# A minibinder for ribonucleotide reductase subunit alpha

The target is ribonucleotide reductase subunit alpha from Alteromonadales, possibly a single domain of it.

Target sequence: MSKFQELLTMSRYQPEPVKLLMLFTKANVESASNDVNKGFIEPVMCVDKLPNELSDYEALCKEADVINPDWDLVFLTSINADVDSSIIDKSMKSMVSDVQTGKNTSMYVVLDRQDNLVELVGS

Starting binder: MIRIERDEDDGITMTTITDGDRRRRLFTAPPVEVEWRPRSEELREALERAFFGSDELLARLRRQ

Predicted complex (target, then binder):
């Protein structure tokens, strides 16, 4: 089934309401070998949405494409829904910092445009 | 009315564009070298880590 739909379902079942944070990134492949892509990643945009504001991954990708179609990977996590915008901003900056440093990336679900799970290699 | 705010810290620039009720956060930062591959682990483990990540993010922000 859709990985994104399973994530949405799980988000609705959390004991307290959550908001999803989705960081869209551009990934430039320099080489690929044995299913491992090597290249560069840079952040593009990050959105926060309540689960009931989302329908399916195709719709999310289409909405992101309207803003900027130049992205390849989405990093997803959640945060408590009742935080204010300053906490959301700091959380989004922390997500970008985690990508930039390669630290703590195991806490994110990473999807490509085809709803496939992706993982960053290494430590 | 469109409002544009820019915040730059540690080489990461966040541009916030507010248009009525819509708020967009654009990011610019130097590209970083990474490797990535299709994930073969169970989907359940990935999802659990995403929701534990919520607690970790909040804990880091509270320590600041």
């Amino acid at each position: 089934m859709s990985k994104f739909q399973e994530l949405l379902t799980m988000s609705r079942y959390q004991p307290e309401p959550v908001k999803l944070l989705m960081l869209f990134t551009k990934a430039n492949v320099e080489s690929a070998s044995n299913d491992v892509n090597k290249g560069f990643i840079e952040p593009v945009m990050c959105v926060d949405k309540l689960p009931n504001e989302l329908s399916d991954y195709e719709a999310l990708c289409k909405e992101a494409d309207v803003i900027n179609p130049d992205w390849d990977l989405v990093f997803l996590t959640s945060i408590n829904a009742d935080v204010d915008s300053s906490i959301i901003d700091k959380s989004m900056k922390s997500m970008v910092s985690d990508v930039q440093t390669g630290k703590n990336t195991s806490m994110y679900v990473v999807l490509d445009r085809q709803d496939n799970l992706v993982e960053l290699v290494g430590s | 009315m469109i409002r544009i705010e820019r915040d730059e810290d540690d080489g990461i620039t966040m541009t916030t564009i507010t248009d009525g009720d819509r708020r967009r956060r654009l990011f610019t930062a130097p590209p970083v070298e990474v490797e990535w591959r299709p994930r073969s682990e169970e989907l359940r483990e990935a999802l659990e880590r995403a929701f534990f990540g919520s607690d970790e993010l909040l804990a880091r922000l509270r320590r600041q």

All structures and binding outcomes here are computational predictions, and none has been measured.

## Strand 3 and the adjoining loop

The first variant, Phe27Val + Glu35Thr, is a poorer predicted binder than the starting design. On binder strand 3, Phe27 lies against target Pro43, Met45, Cys46, Met92, Lys93 and Val96. Valine keeps the backbone hydrogen bond to target Val44 but no longer reaches Cys46, Met92 or Lys93. On binder strand 4, Thr35 loses contact with target Lys38. Either loss could matter, and the starting design remains the parent sequence, the best so far, on which the next variant is built.

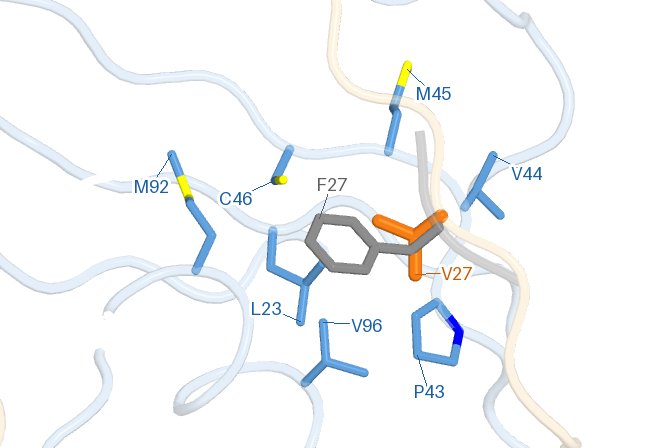
Phe27Val, with the old side chain in gray, the new one in orange and target residues, including Met45, Cys46, Met92 and Val96, in blue. Only one of the repeated predictions is pictured each time, with dashes for its possible hydrogen bonds; a bond that most other predictions lack is treated as absent in the text.

With Asp7Leu + Ala29Leu + Leu57Val, predicted binding is much weaker. In the parent sequence, Asp7 on strand 1 forms a salt bridge with target Lys93, loop residue Ala29 sits against target Pro43 and Gln100, and Leu57 on helix 2 meets target Met107. The variant cannot be placed reliably on the target, so a lost charge pair and crowding at position 29 are only possible explanations.

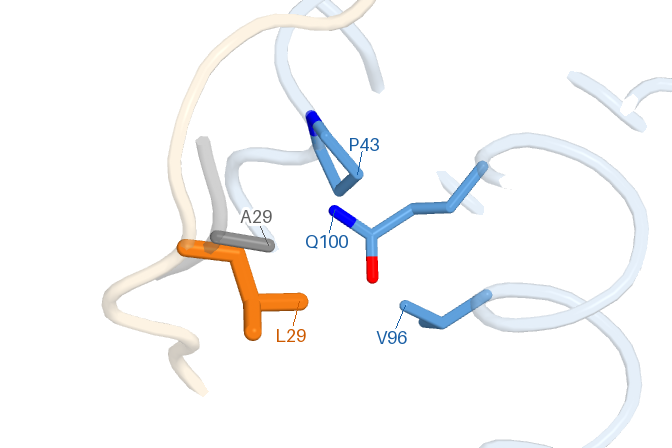
Ala29Leu beside target Pro43, Val96 and Gln100.

Pro31Asp + Leu61Phe reduces predicted binding. The binder's loop proline rests against target Phe40 and Glu42, and aspartate brings a negative charge close to that glutamate, probably loosening the loop as well. On helix 2, residue 61 exchanges target Lys90 and Ser91 for Met10. The two effects cannot be separated, and neither mutation is kept.

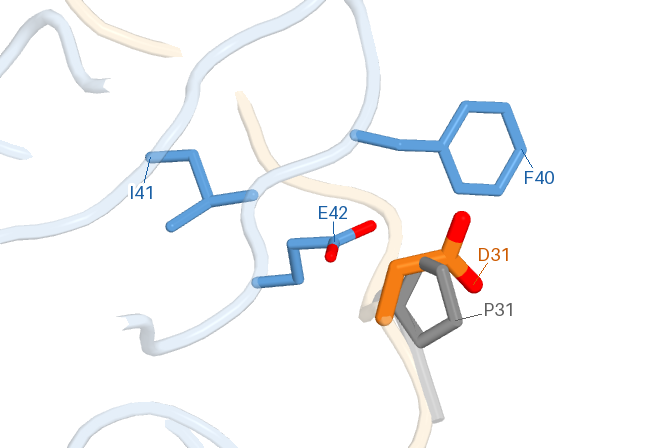
Pro31Asp with target Phe40, Ile41 and Glu42.

## Strand 4 and its surroundings

Glu33Arg + Ala50Gly improves the modelled interface and becomes the parent sequence. On strand 4, Glu33 faces the like charge of target Glu30, whereas arginine forms a salt bridge with it and still touches target Phe40. In the loop between the binder's helices, Gly50 gives up alanine's backbone hydrogen bond to target Thr77, while neighbouring Phe51 moves from target Met10, Ser11 and Gln14 toward Leu20. Relief of repulsion, a more adaptable loop, or both may account for the gain.

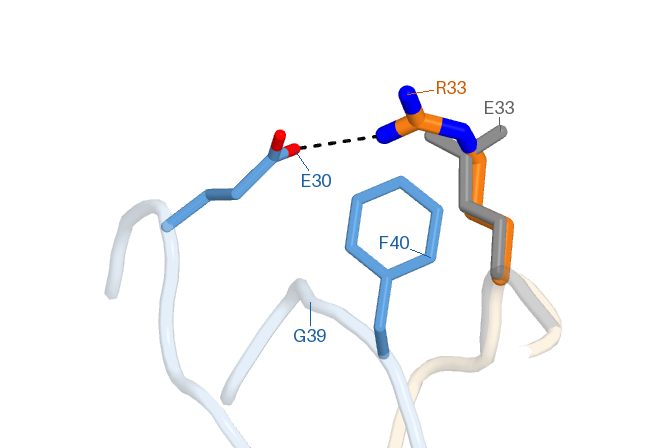
Glu33Arg with target Glu30, Gly39 and Phe40.

Phe27Leu + Pro31Phe + Val32Tyr is a far poorer predicted binder. Leu27, like valine before it, falls short of target Met92 and Lys93. Phe31 loses target Glu42, and Tyr32 at the start of strand 4 loses the backbone hydrogen bond to target Ile41. Disturbed strand pairing may thus compound the thinner packing.

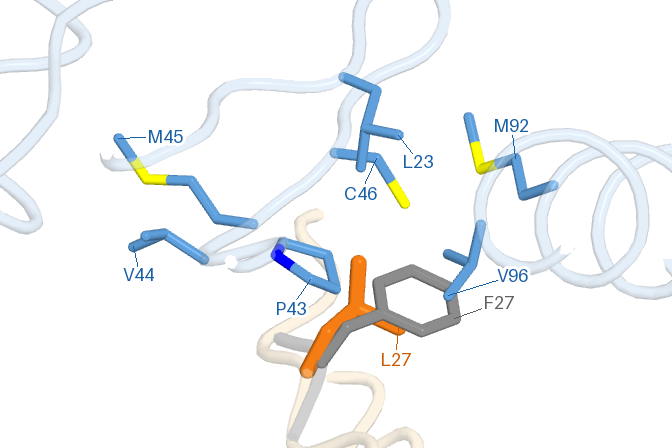
Phe27Leu among target Pro43, Met45, Cys46, Met92 and Val96.

## Helix 2 and the loops flanking strand 4

Leu57Val alone leaves predicted binding essentially unchanged and is not adopted. In this parent sequence, Leu57 only grazes the target around Ser91 and Met107, and valine finds no lasting partner. There is apparently little to lose, which suggests that the earlier setback with this mutation owes more to Asp7Leu or Ala29Leu.

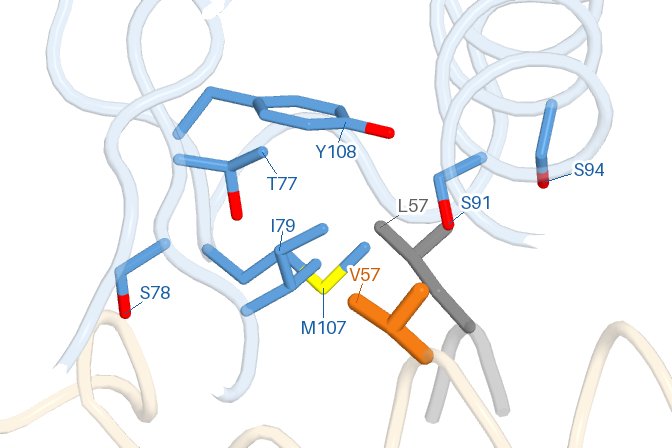
Leu57Val near target Thr77, Ser91, Ser94 and Met107.

With Pro31Tyr + Arg39His, the modelled interface deteriorates sharply. In the parent sequence these loop residues flank strand 4: Pro31 meets target Phe40 and Glu42, while Arg39 lies along target Leu117 to Glu119, with a backbone hydrogen bond to the former and a salt bridge to the latter. No dependable arrangement emerges for the variant, so its contacts cannot explain the result.

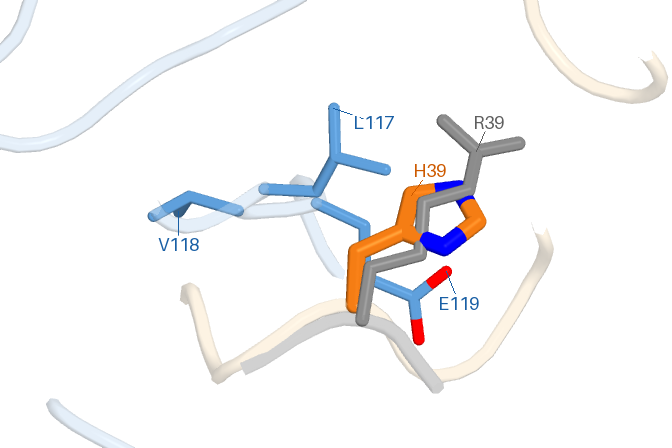
Arg39His alongside target Leu117, Val118 and Glu119.

Predicted binding is about the same with Arg60Val, and the parent sequence stays. Arg60 on helix 2 forms a salt bridge with target Asp98, while valine makes no persistent contact. The bridge seems dispensable, perhaps because water competes well for both charges.

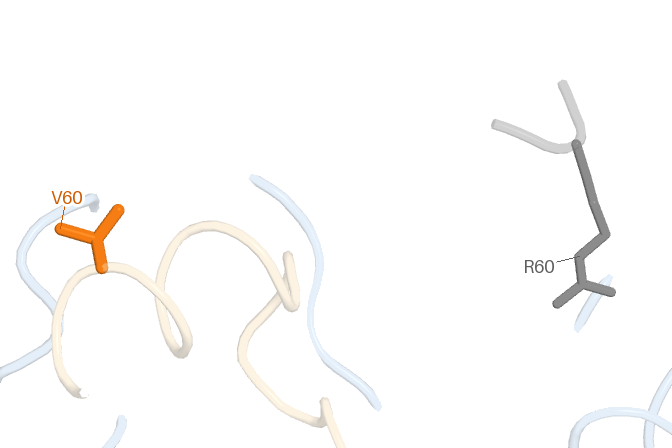
Arg60Val, with the old binder laid onto the new pose and no target residue close enough to draw.

Leu61Val gives a better predicted binder and is carried forward. Leucine at this helix 2 position touches target Ile87 and Lys90; valine keeps both and adds Ser91. As the only mutation, it earns the credit, possibly because a compact side chain lets the binder helix settle more snugly against the target helix.

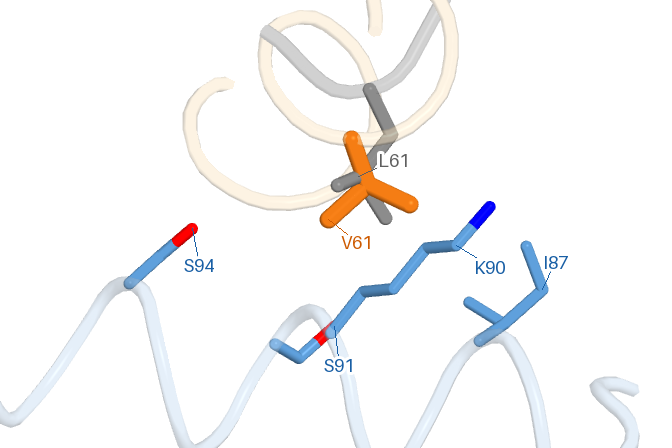
Leu61Val facing target Ile87, Lys90, Ser91 and Ser94.

## The strands that pair with the target

Phe27Val + Pro38Asp greatly reduces predicted binding. Val27 again loses target Cys46, Met92 and Lys93. At the end of strand 4, a proline with only glancing contacts becomes an aspartate close to target Asp112. Charge repulsion and the loss of proline's rigidity may add to the packing defect.

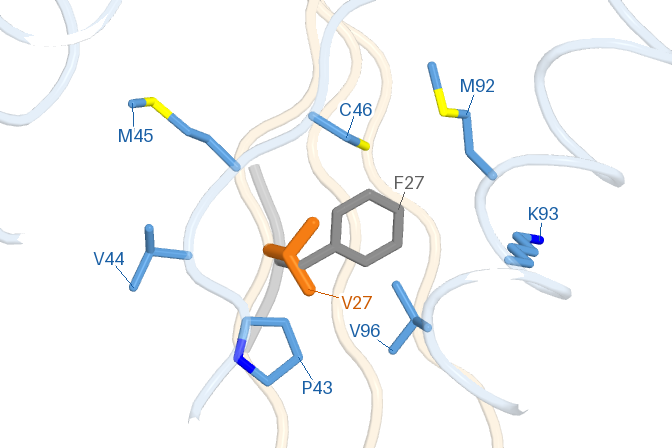
Phe27Val with target Pro43, Cys46, Met92, Lys93 and Val96.

For Leu26Phe + Arg33Leu + Arg39Asn, predicted binding is stronger, and this variant becomes the parent sequence. On strand 3, Phe26 settles against target Met45 and Ile67, which leucine only brushes. Leu33 trades the salt bridge with target Glu30 for contact along Lys38, Gly39 and Phe40. Asn39 preserves the backbone hydrogen bond to target Leu117 and the contacts beside it. Broader packing plausibly explains the gain, though no single mutation can claim it.

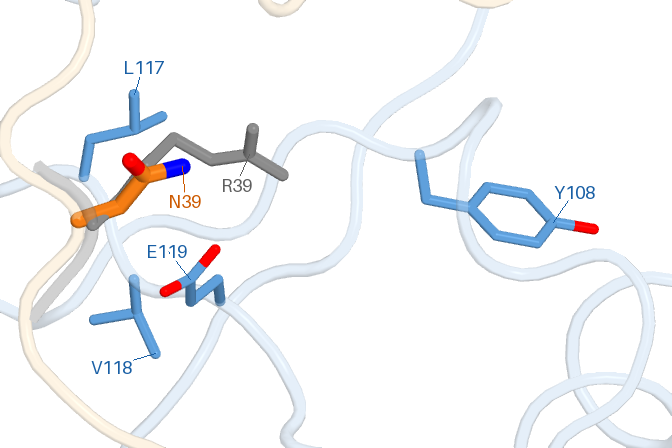
Arg39Asn with target Tyr108, Leu117, Val118 and Glu119.

On its own, Phe27Val makes a poorer predicted binder. The backbone bond to target Val44 survives, but the contacts with target Cys46, Met92 and Lys93 disappear. Binder Met14 picks up target Met92, evidently without making up the difference. The aromatic ring probably matters because it spans the gap between a target strand and helix more fully than valine can.

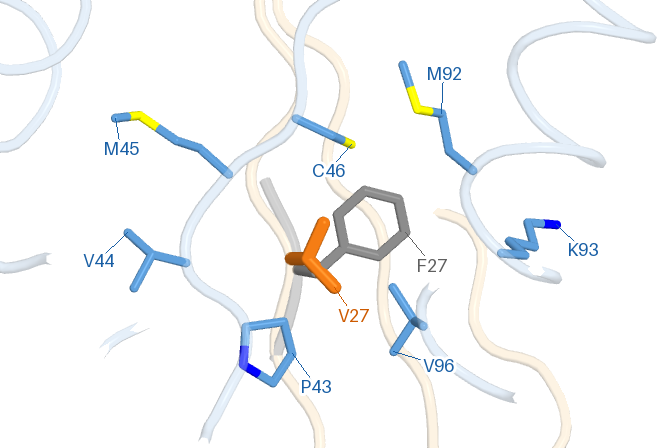
Phe27Val amid target Val44, Met45, Cys46, Met92 and Lys93.

## The loop between the helices

The modelled interface deteriorates with Phe52Leu + Val61Tyr. Binder Phe52 nestles among target Met10, Ser11, Gln14, Val18 and Ser78, whereas leucine merely skims Gln14. Tyr61 keeps target Ile87 and Lys90 but loses Ser91. One side chain may be too small for its site and the other too large.

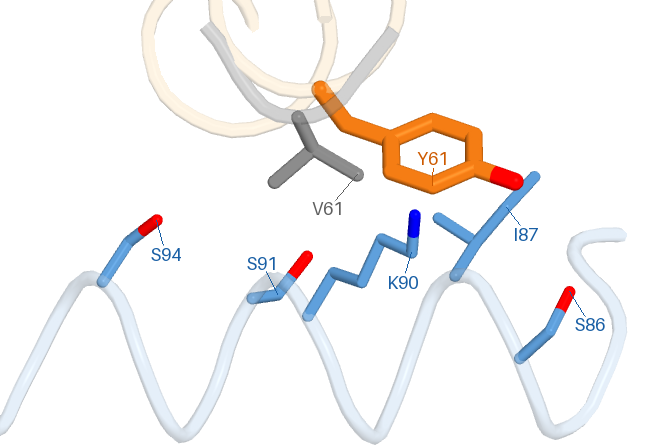
Val61Tyr opposite target Ile87, Lys90 and Ser91.

Ala29Val + Ser54Phe + Leu57Val has much weaker predicted binding. Val29 loses target Pro43 and Val57 loses target Met107. Phe54 gains target Val18, Ile79 and Asn80, but binder Phe52 gives up its own contact with Val18, so the new ring may compete with an existing one. Since Leu57Val is neutral in an earlier parent sequence, suspicion falls mainly on the bulkier residues at positions 29 and 54.

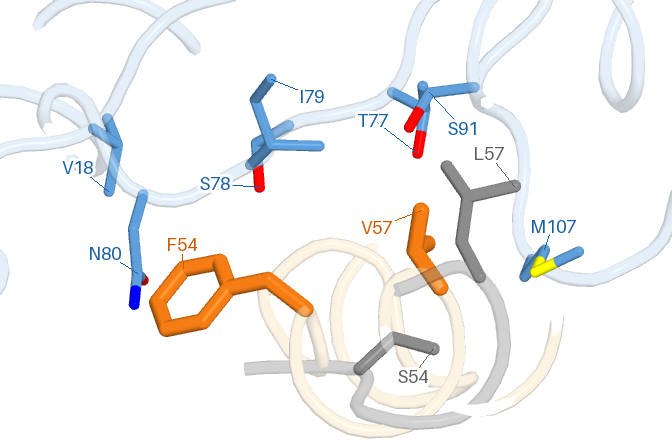
Leu57Val and Ser54Phe with target Val18, Ile79, Asn80 and Met107.

Predicted binding is reduced by Phe51Asp + Arg60Lys. Binder Phe51 occupies a largely hydrophobic site that includes target Leu7, Leu20, Leu76 and Val109. Aspartate leaves it and forms hydrogen bonds with target Ser106, which probably cannot repay the lost burial. Lys60 retains the salt bridge to target Asp98 and adds a hydrogen bond to Ser94, making position 51 the likelier cause.

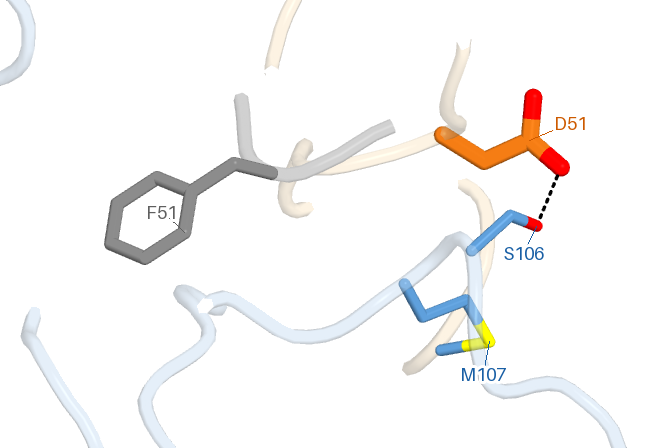
Phe51Asp near target Ser106 and Met107, with the old binder laid onto the new pose.

## Side chains along the strands and loops

Leu33Arg + Asn39Arg, which restores two earlier arginines, yields a poorer predicted binder. Salt bridges form with target Glu30 and Glu119, but residue 33 loses its contact with target Lys38 and Gly39, and binder Trp36 also loses Lys38. Because Phe26 is still present, Leu33, Asn39 or both must contribute in their own right. Close packing may be worth more here than charge pairing.

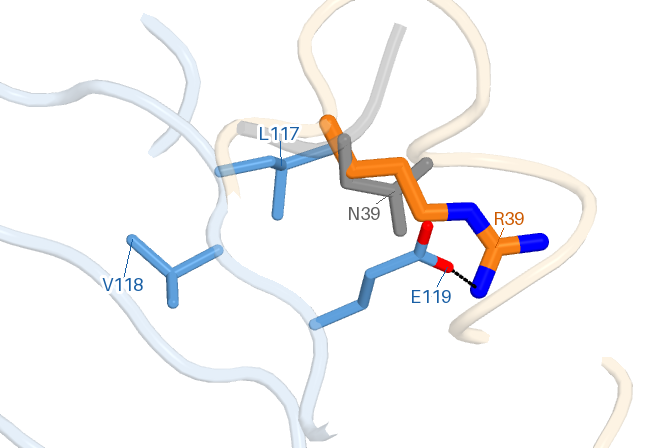
Asn39Arg next to target Leu117, Val118 and Glu119.

With Gly50Ala + Glu56Asp, predicted binding is weaker. Ala50 regains the backbone hydrogen bond to target Thr77, but binder Phe51 shifts from target Leu76 toward Met10, and Leu43 on binder helix 1 loses target Leu7 and Val109. Glycine may let these hydrophobic groups seat better. Neither acid at position 56 holds a contact with the target, although aspartate could destabilize helix 2.

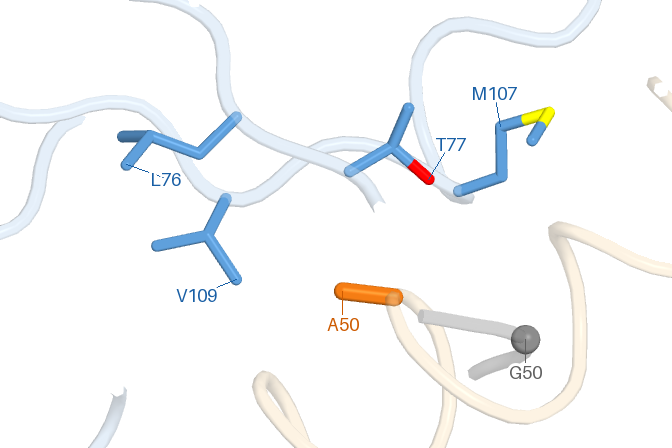
Gly50Ala near target Leu76, Thr77, Met107 and Val109, with the old binder laid onto the new pose.

Trp36Tyr + Asn39Arg lowers predicted binding. Trp36 on strand 4 fills a broad site that includes target Ala27, Leu73, Val118 and Leu120. Tyrosine keeps these partners but loses Val29, Lys38, Gly39 and Ile41, while Arg39 makes the same contacts as asparagine. The smaller ring is a plausible cause, though the arginine may share the blame.

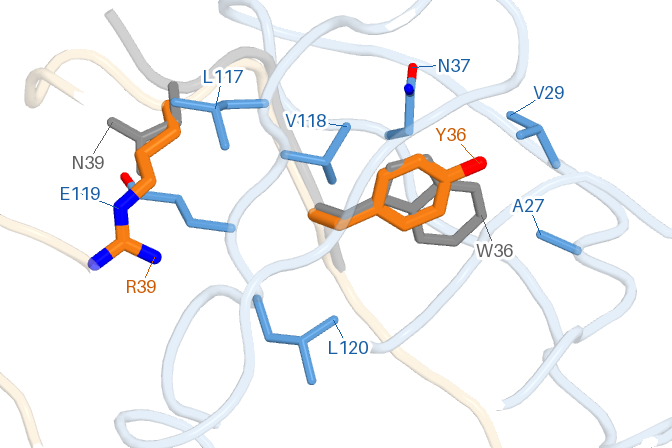
Trp36Tyr and Asn39Arg with target Ala27, Val29, Asn37 and Leu117 to Leu120.

The modelled interface deteriorates with Arg25His + Asn39Tyr + Val61Met. Arg25 on strand 3 forms salt bridges with target Asp48 and Asp89, and histidine replaces them with a hydrogen bond to Asp89. Tyr39 preserves the existing contacts, while Met61 loses target Ser91. Weaker charge pairing and a poorer fit at helix 2 could both contribute.

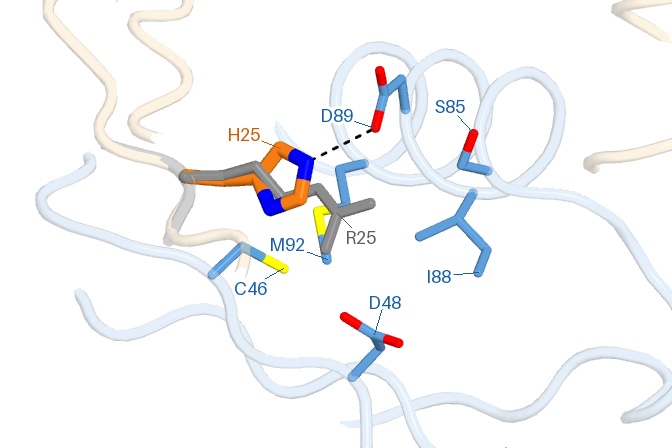
Arg25His with target Cys46, Asp48, Asp89 and Met92.

## The interface as a whole

The best design carries Leu26Phe + Glu33Leu + Arg39Asn + Ala50Gly + Leu61Val relative to the start. It is a far better predicted binder, and its interface is modelled with confidence.

Final binder: MIRIERDEDDGITMTTITDGDRRRRFFTAPPVLVEWRPNSEELREALERGFFGSDELLARVRRQ

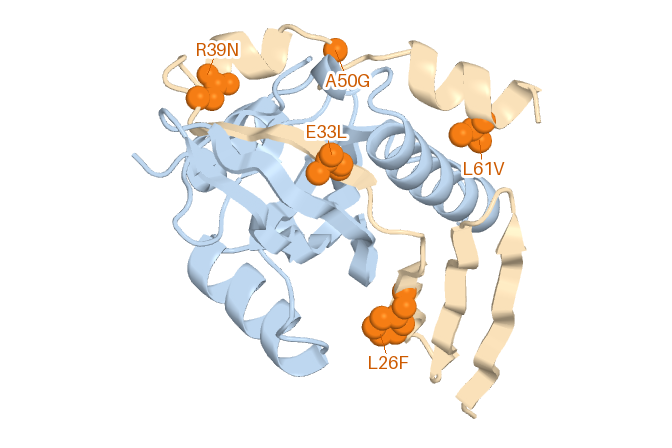
The final complex, with the target in pale blue, the binder in pale orange and side chains that differ from the start as orange spheres.

The predictions favor a binder whose strands 3 and 4 pair with the target's backbone and anchor large aromatic side chains in its hydrophobic sites. The evidence is most direct for binder Phe27. Trp36, Phe51 and Phe52 appear to play similar parts, judging from their contacts and from combined mutations. Phe26 and Leu33 extend the packing, and Arg25 supplies a positive charge for target Asp48 and Asp89.

Elsewhere on the binder, the predictions favor compact residues: valine at 61 and, less certainly, alanine at 29, asparagine at 39 and glycine at 50. Prolines 31 and 38 seem worth keeping, while positions 57 and 60 each tolerate valine.

The changes to avoid, on these predictions, are shrinking the aromatic anchors, adding bulk at binder positions 29, 31, 54 or 61, and placing acidic side chains beside target Glu30, Glu42 or Asp112. An added salt bridge or hydrogen bond does not ensure stronger predicted binding, particularly when packing is lost along the way.